The starting design is an antibody Fv whose heavy chain (HC) and light chain (LC) meet a bacterial DUF2958 domain-containing protein.

Target: MKLLTAADRRALPALYAQESRGYDAVAYVKFFDPCGAATWYITEFDGDDILFGLCDLGFGEPELGYVNLSELQAVRGPLGLGVERDLYWTPRALRECAVSGVLR

Starting design: VH: EVQLVESGGGLVQPGGSLRLSCAASGFTLSSYAIHWVRQAPGKGLEWVASIYSKKGLISYADSVKGRFTISADTSKNTAYLQMNSLRAEDTAVYYCARLEVLEILGVIILRNGMDYWGQGTLVTVSS VL: DIQMTQSPSSLSASVGDRVTITCRASQSIYSKLAWYQQKPGKAPKLLIYSASTLQSGVPSRFSGSRSGTDFTLTISSLQPEDFATYYCQQYFRFRATFGQGTKVEIK

Folding the sequences together gives this model.
Amino acid sequence: MKLLTAADRRALPALYAQESRGYDAVAYVKFFDPCGAATWYITEFDGDDILFGLCDLGFGEPELGYVNLSELQAVRGPLGLGVERDLYWTPRALRECAVSGVLR
Amino acid sequence: EVQLVESGGGLVQPGGSLRLSCAASGFTLSSYAIHWVRQAPGKGLEWVASIYSKKGLISYADSVKGRFTISADTSKNTAYLQMNSLRAEDTAVYYCARLEVLEILGVIILRNGMDYWGQGTLVTVSS
Amino acid sequence: DIQMTQSPSSLSASVGDRVTITCRASQSIYSKLAWYQQKPGKAPKLLIYSASTLQSGVPSRFSGSRSGTDFTLTISSLQPEDFATYYCQQYFRFRATFGQGTKVEIK
């Protein structure tokens, strides 16, 4: 299943483009696991397969990391549910997404 | 035992090329990030390039971008640094080092430092 | 690029002294900072990662701390084998920047 729209691909800046923004880096897209606690707040995309963002995987404090778009799109649960895009997401700064410990 | 062994250094004229190798043993190279770090005589450490071949992550320092290419051959458990258009300021001992990458539900997280280093290979660029 | 400003560039100390070395990042790097020790003619050795986590096999006299973008390496009681050059290194992204180094010399 496709997780990025054409609009998302136009809005997401390249890798490192928001490096200097710190807590003010904008998360343009949110993904989530409907069967679990995992949430991805995406700030950057290389235009091909590599995403960067704040990742809350449900195992502790959210942490910045990289993930392959193709791998997220391939995820399937027991009932065929995969990772979903939050259709009601509005772009906002990471400071508005984070649990306070990770971004300190 | 974990080891990294660099080779391929030598004397080269400005504008020339060299290919450095970083042979890994005691671990699967593609499961770690591999870094090239150089040190000019009497100077500090300078990061050059990195690869995490399992997931296709590659990055370069601005000073070498467009001239150097990092790669890996998983069948030989070896990383490479192809250095083209060499300049006098590229003269240094070149180290390779590994960094453990955490993968949690497919997310690549950097929590570690460079825990194992090779002993380095000297590159001298002079007329 | 993220710059790491390390100070002092050198210091002289006696065995048993408490030594502190500082690095400042030009922007937030969270706790993505490592400290290395390097002796002449040798490769660097990892001491501390994640700002304060001691690498396995490193003596407990070494410690690291963070306050915002300021990072400190402390050697609580300097030993003869600790005379070396120390580097901080950020790894916030899939890139790295080293500080300029601090040479710790015998007084």

No binding was measured; every structure and outcome here is a computed prediction. Numbering is sequential along each chain, and residues without HC or LC belong to the target.

CDR-H3 lies along L57, F59 and the E63 to Y66 strand, while CDR-H2 reaches I50, Y66, N68 and E71. The light chain covers Y16, E19, Y23 and L64, with salt bridges to E44 and E63. Each mutant is compared with its parent, the best design so far.

## HC L105V

Q: What happens to predicted binding in the HC L105V mutant?

A: It likely stays put, and the parent is kept. This CDR-H3 leucine rests on target L57 and F59. The shorter valine reaches only L57, so its contact with F59 seems dispensable.

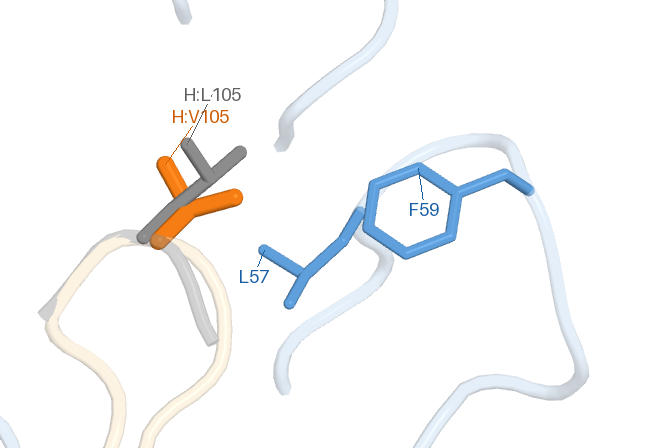
HC L105V beside target L57 and F59, with the old side chain gray, the new one orange and target residues blue. The close-ups each come from a single predicted structure, whose polar contacts are dashed; the text follows the consensus of the predictions, so the two can differ.

## LC R93K

Q: Where does LC R93K land relative to the parent?

A: Far below it in the prediction. This CDR-L3 arginine lies against Y16, E19 and F52 and forms a salt bridge with E44. Lysine keeps the charge but yields no reliable binding pose, suggesting that arginine's reach and flat guanidinium group matter.

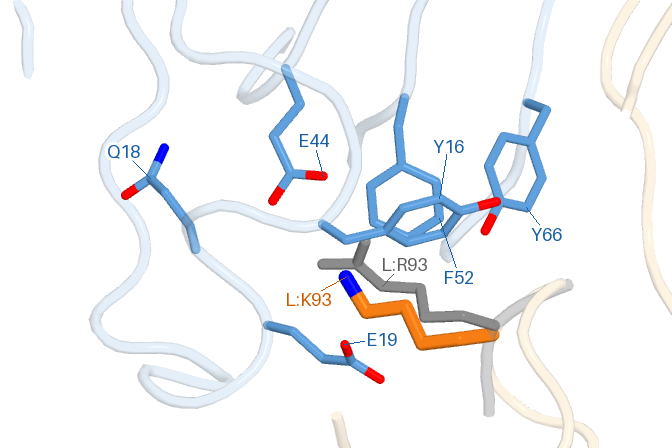
LC R93K with target Y16, E19, E44 and F52.

## HC L57M

Q: Is HC L57M a predicted upgrade?

A: No, a large downgrade. In CDR-H2, methionine touches I50 and Y66 just as leucine does, but HC K55 loses its backbone hydrogen bond to N68 and CDR-H3 loses some packing. The flexible, unbranched chain may seat these loops less well.

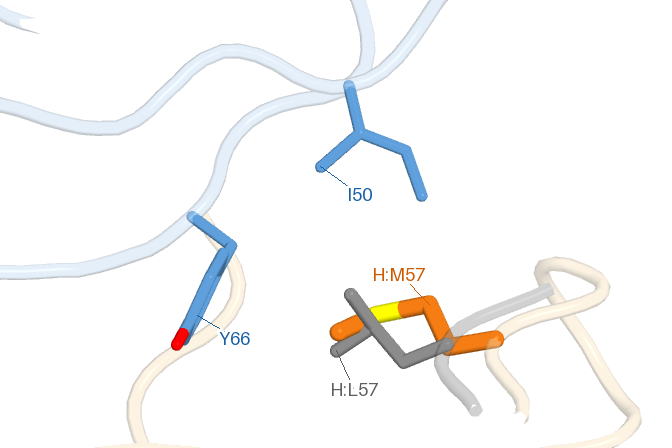
HC L57M with target I50 and Y66.

## LC F92L

Q: What would you expect LC F92L to do to binding strength?

A: Probably nothing, so the parent stays. The CDR-L3 phenylalanine touches E19 and L64, and leucine keeps only L64. A smaller hydrophobic side chain appears sufficient.

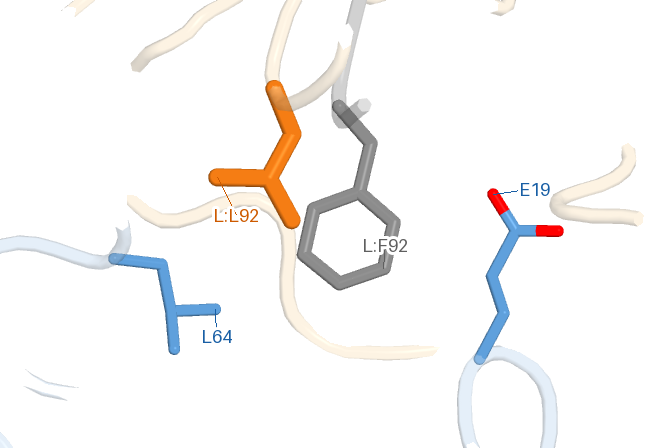
LC F92L with target E19 and L64.

## LC F94V

Q: Is predicted binding worse or better with LC F94V?

A: Much worse. This CDR-L3 phenylalanine packs against Y66 and makes backbone hydrogen bonds with Y16 and Y66. Valine still touches Y66, but those bonds vanish, as does the HC R111 salt bridge to E63. The ring may help position the loop.

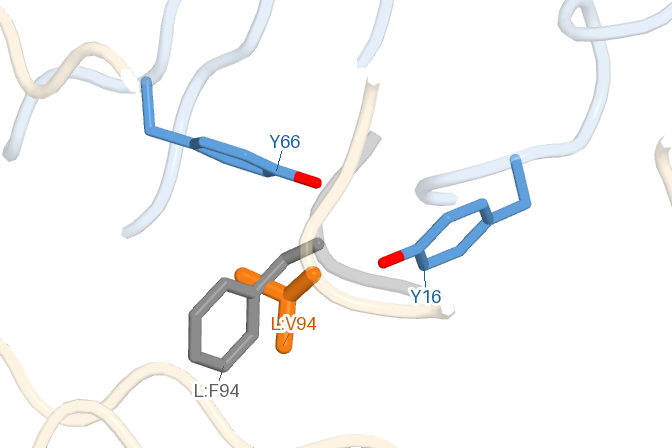
LC F94V with target Y16 and Y66.

## LC Y30F

Q: What happens to predicted binding with LC Y30F?

A: It likely holds steady, and the mutation is not kept. In CDR-L1, phenylalanine retains tyrosine's contacts with Y23, L64 and L103 and adds G22 and R104. The hydroxyl seems to contribute little.

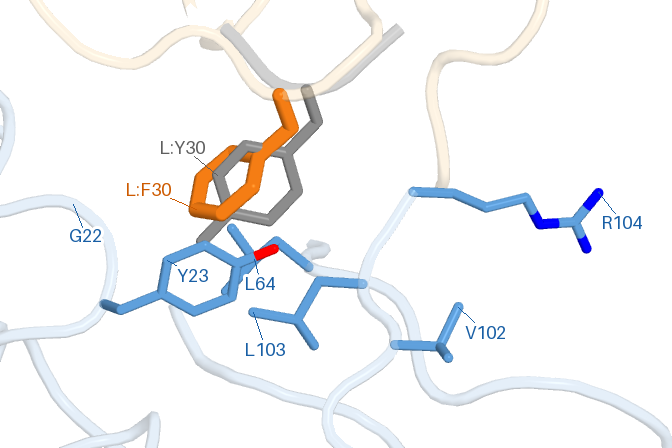
LC Y30F with target G22, Y23, L64, L103 and R104.

## HC L110M with LC Y30F, K32G and F92M

Q: Where does the mutant combining HC L110M with LC Y30F, K32G and F92M land?

A: Below the parent, as modelled. HC position 110 makes no lasting contact either way. LC F30 stays on Y23 and L64, while LC M92 keeps L64 but leaves E19. Glycine removes the CDR-L1 salt bridge from LC K32 to E63, a plausible cost that is not tested alone.

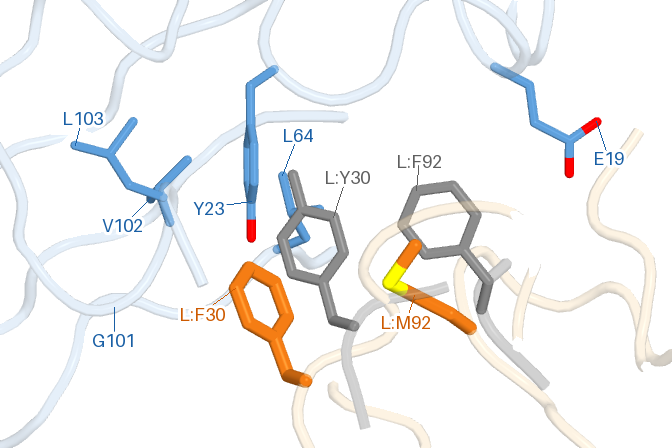
LC Y30F and F92M with target E19, Y23, L64 and V102.

## LC R93H

Q: Is LC R93H an upgrade in the model?

A: No, a steep downgrade. Histidine preserves the packing on Y16, E19 and F52 but loses the salt bridge to E44. Short and mostly neutral, it seems unable to replace arginine's charged tip.

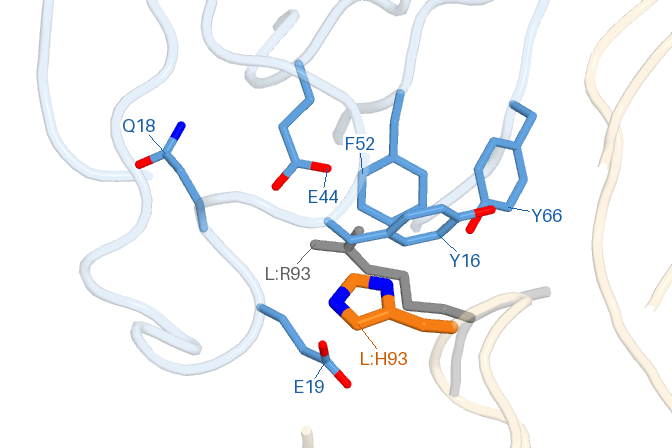
LC R93H with target Y16, E19, E44 and F52.

## HC R111S

Q: How would you expect HC R111S to affect binding?

A: It probably weakens it. The CDR-H3 arginine pairs with E63, whereas serine makes no stable contact. That acidic side chain appears to favor a long, positive partner.

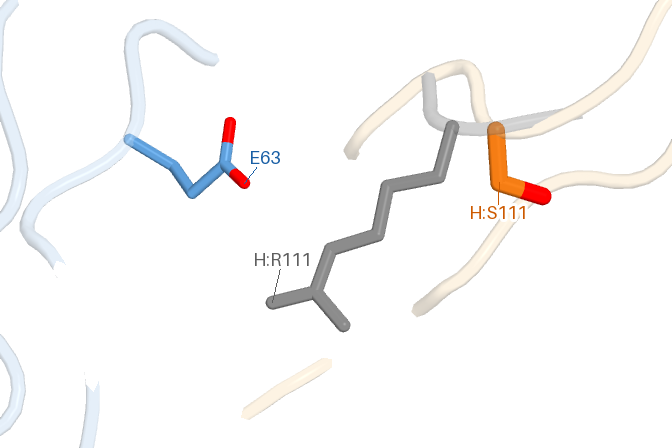
HC R111S with target E63.

## LC R93V

Q: Is modelled binding worse or better with LC R93V?

A: Far worse, with no dependable pose. Valine has neither the charge to pair with E44 nor, presumably, the length to span Y16, E19 and F52.

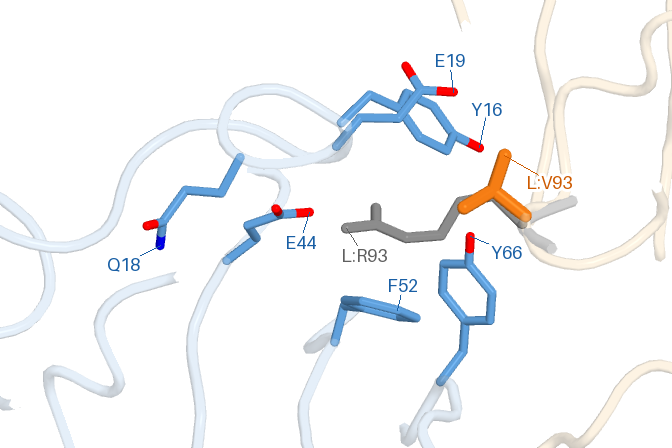
LC R93V with target Y16, E19, E44 and F52.

## HC A33Q

Q: What happens to predicted binding with HC A33Q?

A: It likely goes down. Neither residue makes steady target contact from this CDR-H1 position, yet backbone hydrogen bonds from HC K55 to N68 and LC F94 to Y66 disappear. The larger glutamine may crowd neighboring loops.

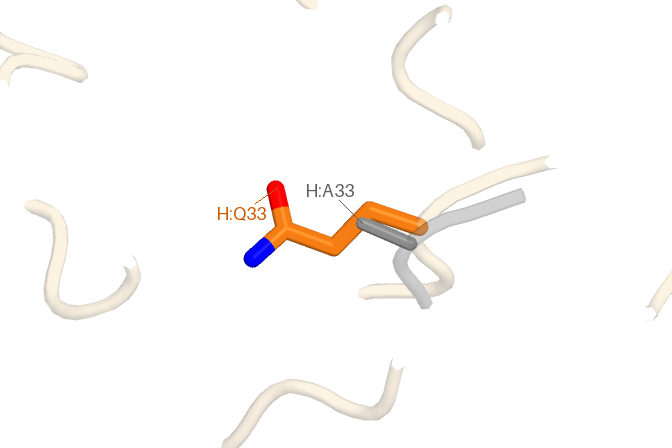
HC A33Q, with no target residue close enough to draw.

## HC I109L

Q: Where does HC I109L land relative to the parent?

A: Above it in the prediction, so it becomes the parent. Both CDR-H3 residues lie against E63, and the contacts do not explain the gain. Moving the branch away from the backbone may ease the fit.

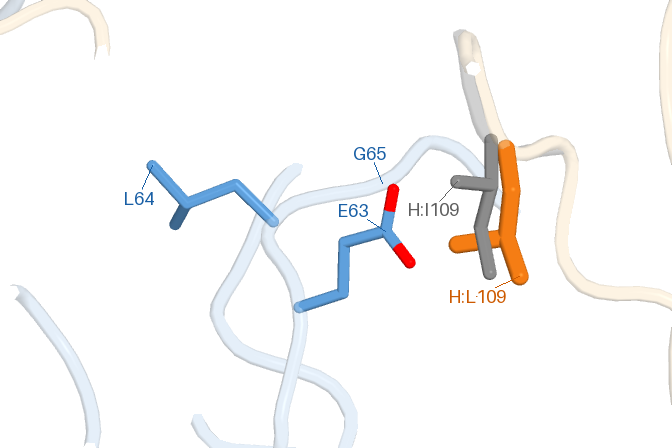
HC I109L with target E63, L64 and G65.

## HC L105I with LC Y30T, F92L and R93I

Q: Is HC L105I together with LC Y30T, F92L and R93I a predicted upgrade?

A: No, a downgrade. HC I105 leaves L57 and F59 and only grazes W40, LC T30 merely brushes Y23, and LC L92 keeps just L64. LC I93 touches E19 and F52 but gives up Y16 and the E44 salt bridge. That loss fits the other replacements of this arginine, though the blame cannot be apportioned.

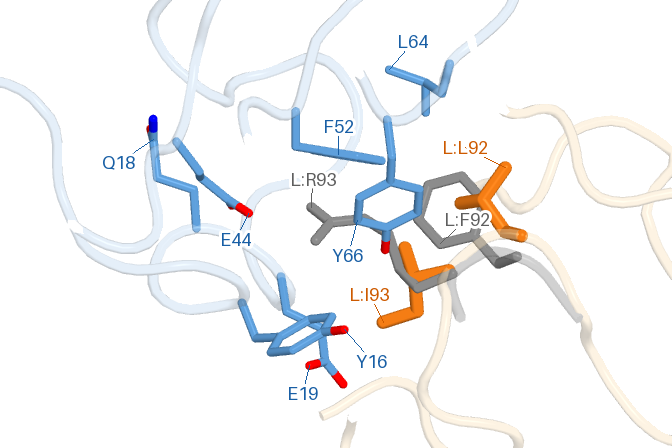
LC R93I and F92L with target Y16, E19, E44, F52 and L64.

## HC I108V

Q: What would you expect HC I108V to do to binding strength?

A: Probably strengthen it, and it joins HC I109L in the parent. Both CDR-H3 residues pack against Y66 and hydrogen-bond with it backbone to backbone. The unchanged contacts offer no explanation, but valine may suit this strand-like pairing with less bulk.

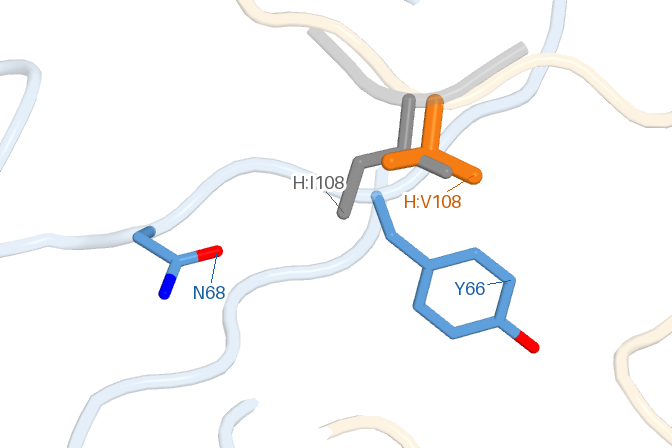
HC I108V with target Y66 and N68.

## LC F94L

Q: Is predicted binding worse or better with LC F94L?

A: Much worse. Leucine keeps the backbone hydrogen bond to Y66 but loses the packing against it and the bond to Y16. Since valine also fares poorly, the site seems to prefer an aromatic ring.

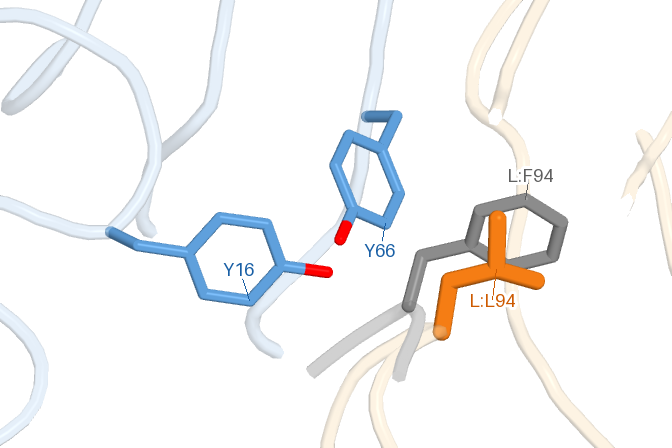
LC F94L with target Y16 and Y66.

## LC R95H

Q: What happens to predicted binding with LC R95H?

A: It likely drops. Histidine rests on Y16 as the CDR-L3 arginine does, but neighboring LC F94 loses its backbone hydrogen bonds to Y16 and Y66. In this parent, the swap may shift the loop unfavorably.

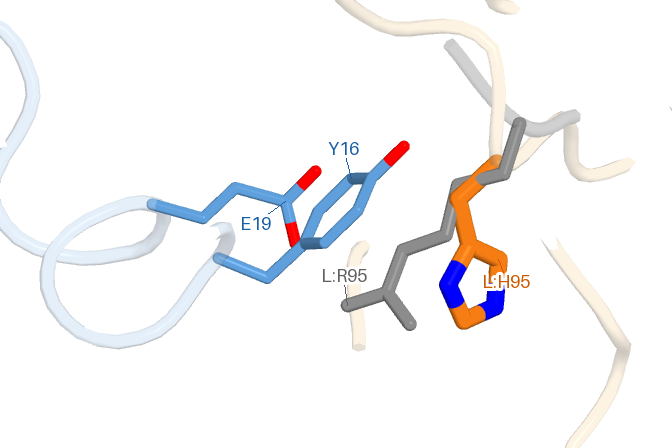
LC R95H with target Y16 and E19.

## HC G106V with LC Y30D, F92L and R95H

Q: Where does the mutant combining HC G106V with LC Y30D, F92L and R95H land?

A: Above the parent in the prediction, and all four mutations are kept. In CDR-H3, glycine only skims the target, while valine settles against V67, E71 and V75. LC D30 stays on Y23 and adds a hydrogen bond to it, and LC L92 keeps L64 but leaves E19. LC H95 still rests on Y16 and gains a backbone hydrogen bond to it as LC F94 loses its own.

The added hydrophobic packing is a plausible benefit, but no single mutation can claim the gain. LC R95H, unfavorable alone, is either offset here or behaves differently in this company.

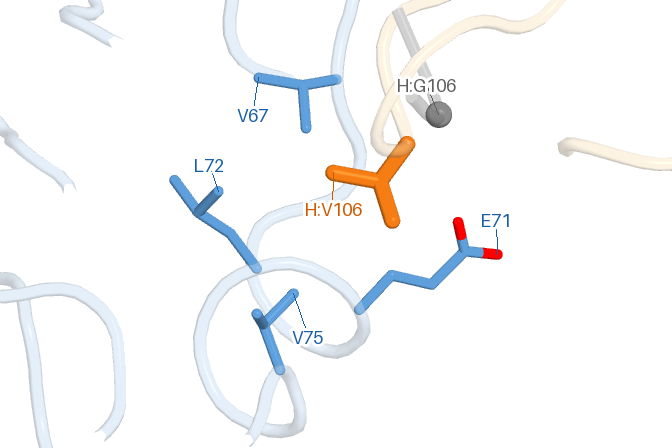
HC G106V with target V67, E71, L72 and V75.

## What the target favors

The best design carries HC G106V, I108V and I109L with LC Y30D, F92L and R95H. It is predicted to bind far better than the start, with a confidently modelled interface.

Final design: VH: EVQLVESGGGLVQPGGSLRLSCAASGFTLSSYAIHWVRQAPGKGLEWVASIYSKKGLISYADSVKGRFTISADTSKNTAYLQMNSLRAEDTAVYYCARLEVLEILVVVLLRNGMDYWGQGTLVTVSS VL: DIQMTQSPSSLSASVGDRVTITCRASQSIDSKLAWYQQKPGKAPKLLIYSASTLQSGVPSRFSGSRSGTDFTLTISSLQPEDFATYYCQQYLRFHATFGQGTKVEIK

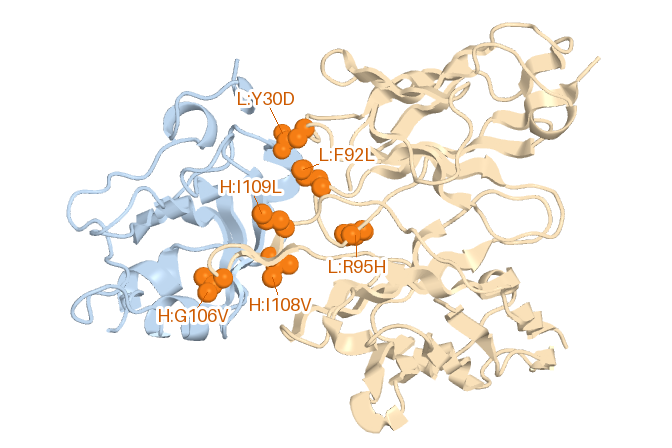
The final complex, with the target pale blue, the binder pale orange and side chains that differ from the start as orange spheres.

The predictions favor positive partners for the target's glutamates: above all LC R93 for E44, then HC R111 for E63. The LC K32 bridge to E63 and HC K55 bridge to E71 also persist, though neither is tested alone.

Around Y66, they favor aromatic LC F94, leucine at HC 57 and valine at HC 108, with its backbone pairing intact. Leucine is preferred at HC 109, and valine at HC 106 suits the V67 and V75 patch within the combination tested. HC 105, LC 30 and LC 92 tolerate conservative swaps.

The predictions discourage replacing LC R93, even with lysine, trading LC F94 for an aliphatic residue, or shortening HC R111 to serine. They also disfavor methionine at HC 57, glutamine at HC 33 and LC R95H on its own.